# Fitting a minibinder to a glycosyl transferase domain

A tryptophan near the target's C terminus is the landmark of this site, a largely helical surface that mixes hydrophobic and charged side chains. The target is a glycosyl transferase family 1 domain-containing protein from the Patescibacteria group, and the binder has three helices and 71 residues.

Target sequence: MDYKLPITNYFLIVSRLVAYKKIDLAIKVFNRFQLPLVIVGQGREETRLKQLAGPTVKFAGWVDDRQLIAYYQNCRALIMPQEEDFGLSSVEAQAAGRPVIAFNRGGARETVVANQTGLFFNEATVDSLIQAVKQFESRAWESRLILAQAKRFEVRNFLKSWQTLK

Starting binder: MTEEERRIHLQPLDEMEGFLRREIAAGRNPTMQEQGRRFLAEVRRMKGDPVVLRVAAEWAAEVLREAAELS

The predicted pose of the binder on its target:
């Protein structure tokens, strides 16, 4: 069964659905703007988050690797509403040439390049994320520059393996 | 971009290209030789693309320094 992306021009979250990930913060913002948001992942908060979500928010659940790649490749931006230890979703979005709007803590600080591959918001509030989304929409984002910046992850990993494999 | 700016930005990419060429020619890490050649080609591509050159130059020096610390 082939994957399908029935929605276009959407923002993306890829996350476990647990309280400290602040997905409800993102849902409130996207409800207010009536902007398309796709949430990929599963977790204990799923029922509560679905009850909170308005008509422009879709829950994709668990998806396989091909579907996940398609979600990254076709999103407008990845939203990271809370601190991530490693920022793996950020790396995947940038490798697909897509910018990241991230809470300014944790792994996102090491993976997102402000004003080149994404934007930060500094407070875990609706207003702070609204301002970041507005800033995102006020400018153009060039996929080639994001891809060029993201290449460092592949080269870094390659060189690390190269030097370690002795 | 000015000629001087281009010359400055090329320096870390020239260093990365040289590193990869030497390691590949030495036969180091035989199981990774194809990956090494692919990244060498990518470095050359970035050197020839003025849109990406500035971005690639910024991170190339740091990535090389990190790799050298693992030696």
């Amino acid at each position: 069964m082939d994957y399908k992306l029935p929605i276009t021009n959407y923002f993306l979250i890829v996350s476990r659905l647990v309280a400290y990930k602040k997905i409800d913060l993102a849902i409130k913002v996207f409800n207010r703007f009536q902007l398309p948001l796709v949430i990929v992942g599963q977790g204990r908060e799923e029922t509560r988050l679905k009850q909170l979500a308005g008509p422009t928010v879709k829950f994709a659940g668990w998806v396989d690797d091909r579907q996940l790649i398609a979600y990254y490749q076709n999103c407008r931006a990845l939203i990271m509403p809370q601190e991530e230890d490693f920022g793996l979703s950020s790396v995947e979005a940038q490798a697909a040439g897509r910018p990241v709007i991230a809470f300014n803590r944790g792994g996102a600080r090491e993976t997102v390049v402000a004003n080149q591959t994404g934007l930060f918001f500094n407070e875990a509030t609706v207003d702070s994320l609204i301002q970041a989304v507005k800033q995102f929409e006020s400018r153009a984002w060039e996929s080639r520059l994001i891809l060029a910046q993201a290449k460092r992850f592949e080269v870094r990993n390659f060189l690390k393996s190269w030097q370690t494999l002795k | 971009m000015t000629e001087e700016e281009r010359r400055i930005h090329l320096q870390p990419l020239d260093e990365m290209e040289g590193f990869l060429r030497r390691e590949i020619a030495a036969g180091r890490n035989p199981t990774m030789q194809e990956q090494g050649r692919r990244f060498l080609a990518e470095v050359r591509r970035m050197k020839g693309d003025p849109v990406v050159l500035r971005v690639a130059a910024e991170w190339a020096a740091e990535v090389l320094r990190e790799a050298a610390e693992l030696s």

Every structure and every verdict on binding here comes from computation, not measurement.

At the start, binder E23, N29 and M32 gather around that tryptophan, W162. Binder F39, W59 and V63 meet target V155, while binder D49 and E66 form salt bridges with target R144 and R156, respectively. Each variant is built on the best design so far, the reference, and its replacements carry forward only if it becomes the new reference.

## 1. M32Q/E66L

With M32Q/E66L, predicted affinity is much lower. Binder M32 nestles among target F158, S161, W162 and L165, a mostly nonpolar patch likely to suit glutamine poorly, and leucine at 66 cannot pair with target R156. The variant has no reliable placement, and either loss could be responsible.

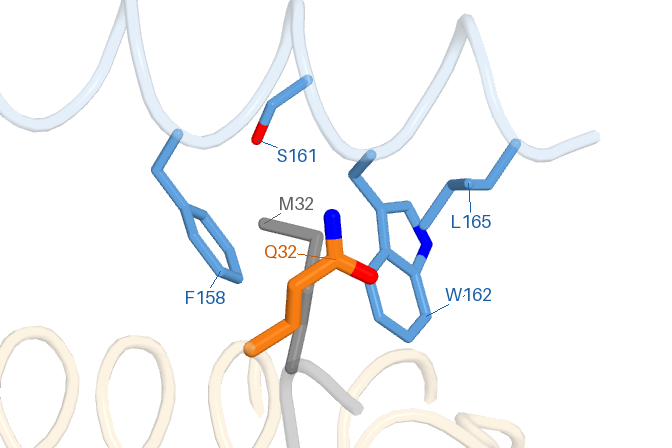
M32Q beside target F158, S161, W162 and L165, with the old side chain gray, the new one orange and target residues blue. Dashes in these pictures mark polar contacts in a single prediction; the description keeps to bonds found in a majority of the models.

## 2. L20M/D49N

Predicted affinity drops sharply for L20M/D49N. Binder L20 only grazes target F158 and L159, whereas D49 pairs with target R144. Asparagine keeps aspartate's shape but not its charge, which makes the salt bridge a plausible suspect, although the model is too uncertain to show new contacts.

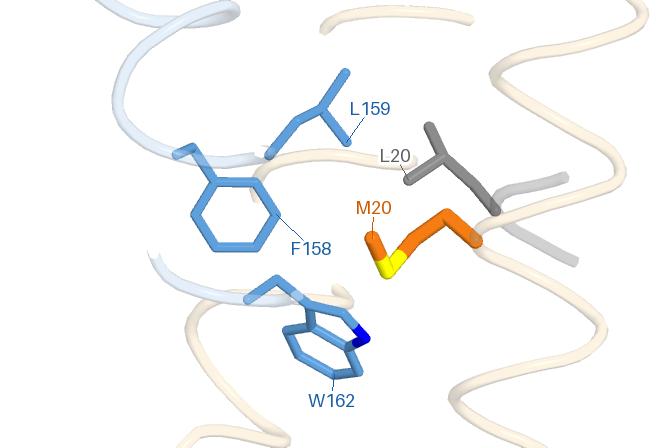
L20M near target F158, L159 and W162.

## 3. N29Y/F39Y

N29Y/F39Y gives lower predicted affinity. Binder Y29 still touches target L165 but loses asparagine's packing on W162 and its hydrogen bond to that backbone. Binder Y39 keeps target E154, V155 and F158 and adds K151. Contacts also shift elsewhere, with binder V63 leaving target V155, so the cost is hard to localize.

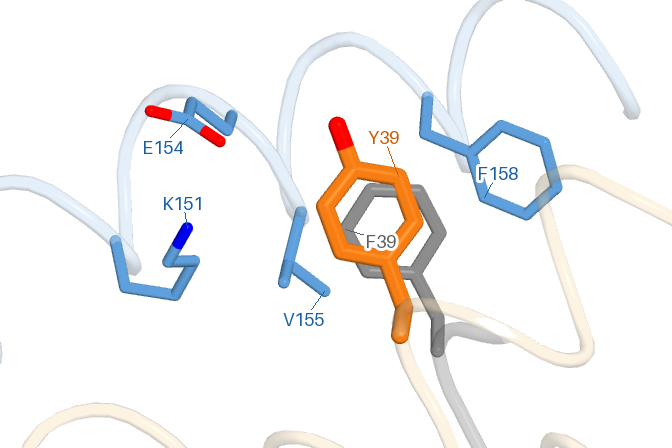
F39Y among target K151, E154, V155 and F158.

## 4. F19A/V51Y

For F19A/V51Y, predicted affinity is far lower. Alanine removes the helix 1 ring that rests on target L159, while tyrosine adds bulk to the loop facing target R144 and L145. A gap or crowding could explain it, but the binder's position is no longer well defined.

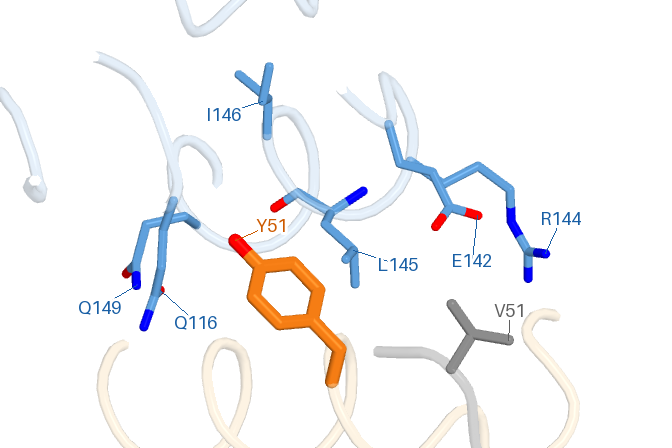
V51Y, overlaid on the reference pose, near target E142, R144 and L145.

## 5. E42W/E66R

E42W/E66R also lowers predicted affinity greatly. In the reference, binder E42 lies against target K151 and E66 pairs with target R156. The variant, which cannot be placed with confidence, offers these basic residues an indole and another positive charge, probably a poor electrostatic match.

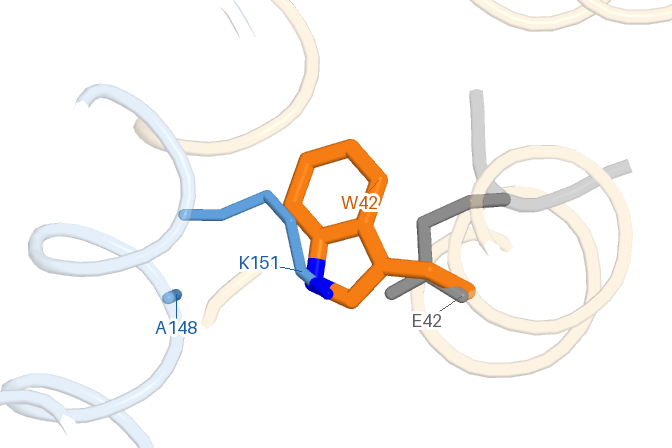
E42W beside target A148 and K151.

## 6. E23L/V63I

Predicted affinity is higher with E23L/V63I, which becomes the reference. Binder L23 gives up glutamate's hydrogen bond to target W162 but still packs against it. On helix 3, the larger I63 keeps target V155 and R156 and reaches R152, and neighboring E62 gains a salt bridge to R156. Better nonpolar packing and the new charge pair may outweigh binder N29's loss of contact with W162, but neither replacement is tested alone.

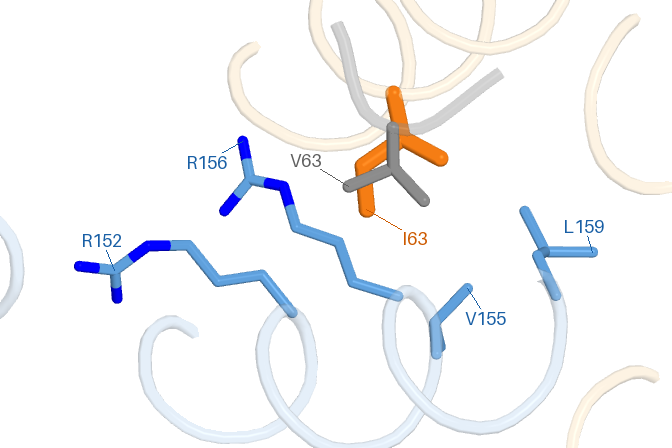
V63I among target R152, V155, R156 and L159.

## 7. E42R/L70I

E42R/L70I sends predicted affinity far below the new reference and leaves the binding mode uncertain. Binder L70 hardly reaches target Q163, so suspicion falls more on position 42, where arginine would put a positive charge beside target K151.

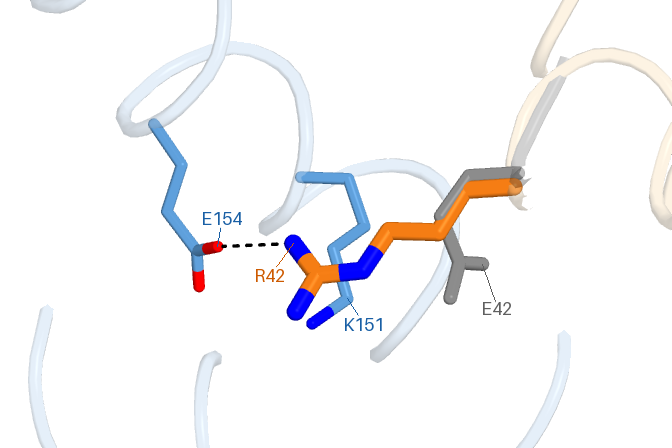
E42R near target K151 and E154.

## 8. L23E/N29S

The L23E/N29S variant has lower predicted affinity. Binder E23 recovers its hydrogen bond to target W162, while S29 loses asparagine's marginal touch on target L165, and binder M32 leaves target S161. This fits a preference for a nonpolar residue at 23, though serine may share the blame.

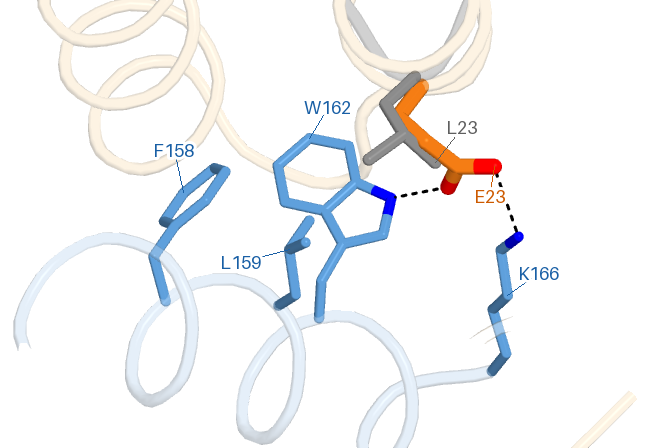
L23E with target F158, L159, W162 and K166.

## 9. F39L/V51L

F39L/V51L raises predicted affinity and is carried forward as the reference. Binder L39 releases target K151 but holds E154, V155 and F158, so this helix 2 position appears not to need a ring. The longer L51 adds target E142 to R144 and L145. Helix 1 also seems better seated: M16 regains target V155, and L23 gains packing on target F158 and a backbone hydrogen bond to W162. The credit belongs to the pair.

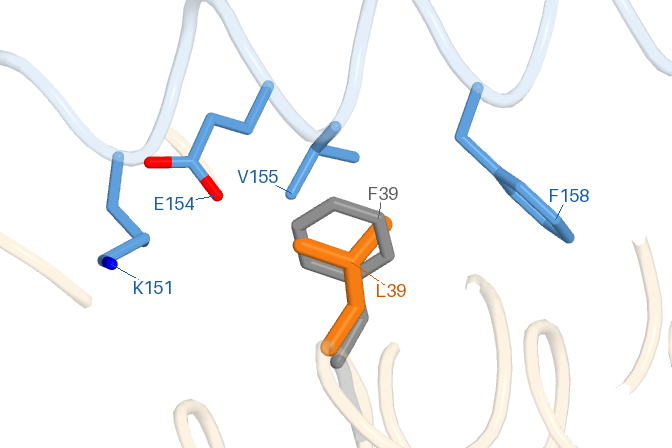
F39L against target K151, E154, V155 and F158.

## 10. G36K/E66R

Much lower predicted affinity follows from G36K/E66R. Binder G36 skims target F158, where a lysine may lack room, and arginine at 66 would turn attraction to target R156 into repulsion. Both are inferences from the reference, since no dependable complex emerges.

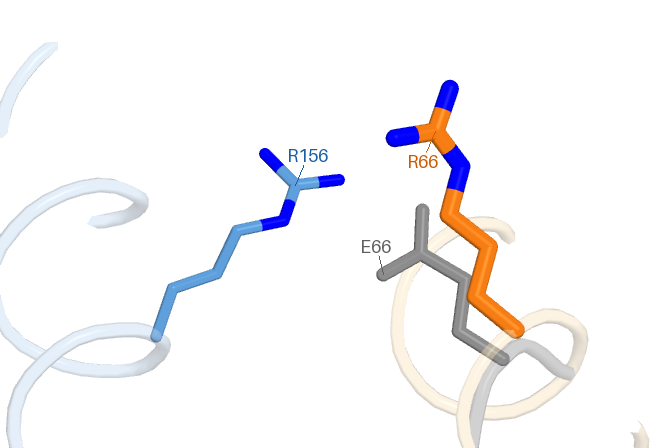
E66R, overlaid on the reference pose, beside target R156.

## 11. L39K/D49E

With L39K/D49E, predicted affinity falls steeply. Binder E49 preserves the salt bridge to target R144, but K39 loses target V155, and binder L23 loses its F158 contact and backbone hydrogen bond to W162. A charge in the hydrophobic center is the likelier cause, though the longer acid is not cleared.

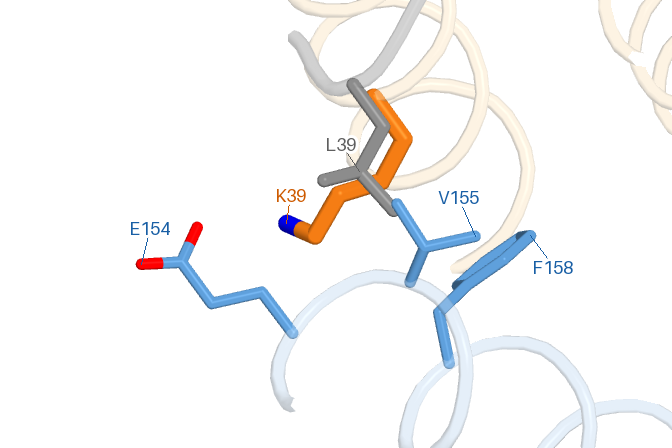
L39K with target E154, V155 and F158.

## 12. M46R/I63M

M46R/I63M leaves predicted affinity far lower. Binder M46 lies on target A148 and K151, where arginine may be repelled. Methionine at 63 trades a branched side chain for a flexible one against target R152, V155 and R156. Without a trustworthy arrangement, the contacts cannot say which matters.

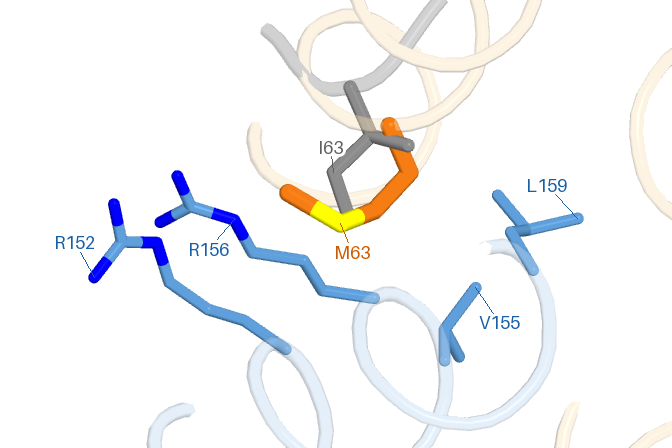
I63M among target R152, V155, R156 and L159.

## 13. L23V/L70M

Predicted affinity is essentially unchanged by L23V/L70M, so the reference stays. Binder V23 still meets target F158 and W162 without the backbone hydrogen bond, and M70 makes fuller contact with target Q163. A smaller hydrophobe seems acceptable at 23, unless the two effects cancel.

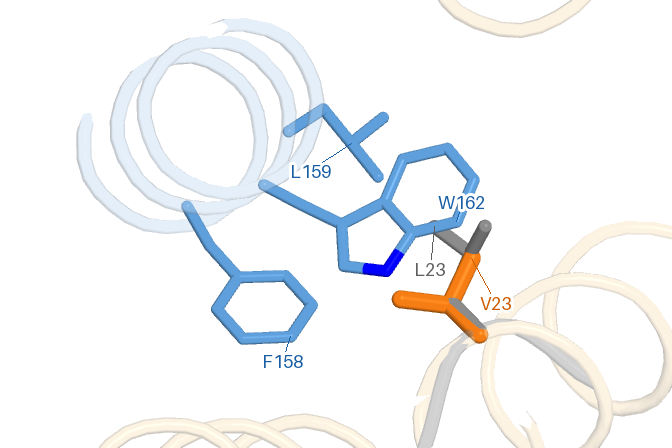
L23V beside target F158, L159 and W162.

## 14. L23E/W59V

L23E/W59V brings a large fall in predicted affinity. Binder W59 spans target Q149, K151, R152 and V155 and hydrogen-bonds to the A148 backbone, whereas valine retains only Q149 and R152. Binder E23 also loses target F158. The milder fall in variant 8, which shares L23E, suggests that the indole matters.

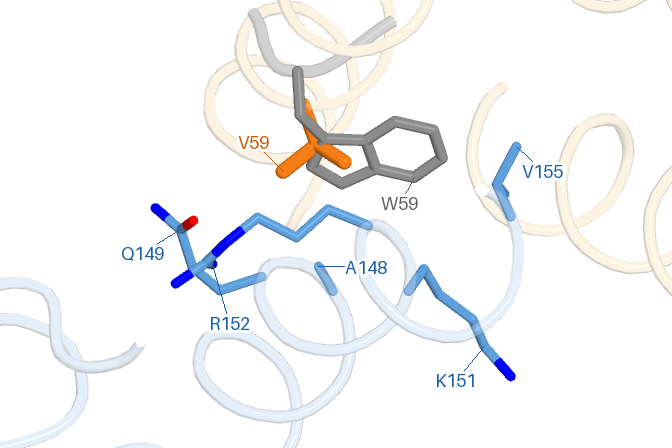
W59V with target A148, Q149, K151, R152 and V155.

## 15. F19N/V52K

For F19N/V52K, predicted affinity is again much lower, and the binder's location is unresolved. Binder F19 covers target L159, and V52 sits on target A148. Both replacements put polar groups at nonpolar contacts, and lysine may also be unwelcome near target R144.

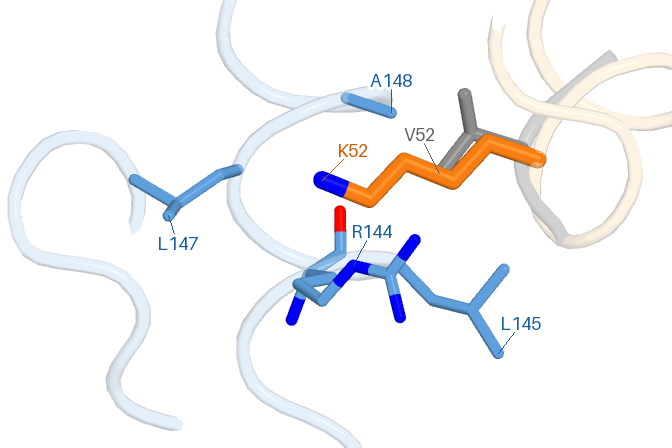
V52K, overlaid on the reference pose, near target R144, L145, L147 and A148.

## 16. L51H/V55I

L51H/V55I holds predicted affinity about level and is not kept. Binder H51 retains target R144 but loses E142 and L145, while I55 adds L145 to its contacts with target A148 and Q149. One position may be covering what the other vacates.

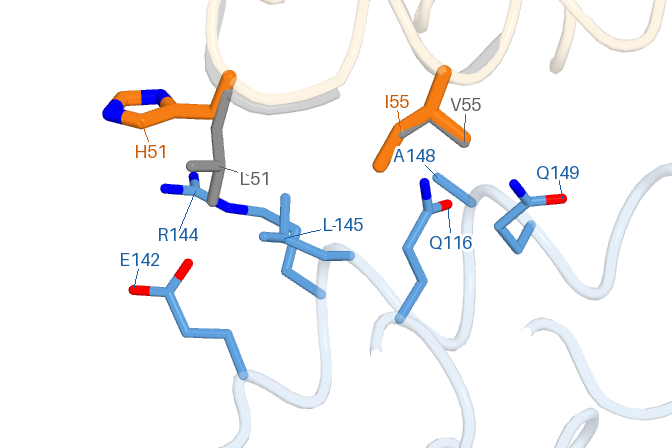
L51H/V55I with target E142, R144, L145, A148 and Q149.

## What this target wants from a binder

The best design is variant 9, which carries E23L/F39L/V51L/V63I and has far higher predicted affinity than the start.

Final binder: MTEEERRIHLQPLDEMEGFLRRLIAAGRNPTMQEQGRRLLAEVRRMKGDPLVLRVAAEWAAEILREAAELS

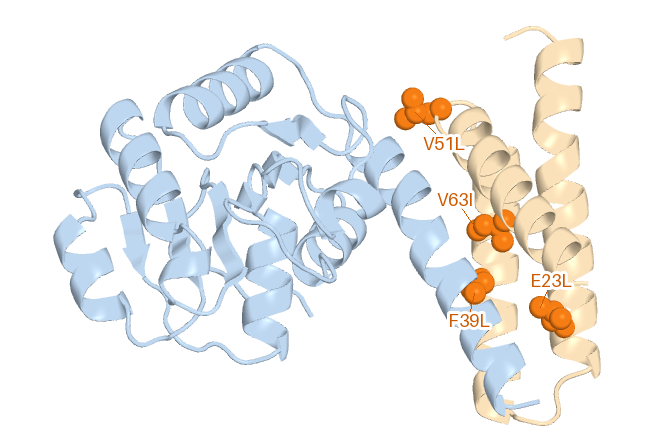
The final complex, with the target pale blue, the binder pale orange and side chains that differ from the start as orange spheres.

The predictions favor nonpolar cover for target V155, F158, L159 and W162: aliphatic side chains at binder 23, 39 and 63, supported by F19 and M32. Binder W59 supplies both broad packing and a hydrogen bond to the target backbone, while M46, L51, V52 and V55 extend the cover toward target L145 and A148. Acids at binder 49, 62 and 66 complement target R144 and R156.

The models disfavor positive charge at binder 42, 46, 52 or 66, near the target's basic residues, along with polar replacements in the hydrophobic center and loss of the rings at 19 and 59. Because every variant changes two positions, each of these preferences remains an inference.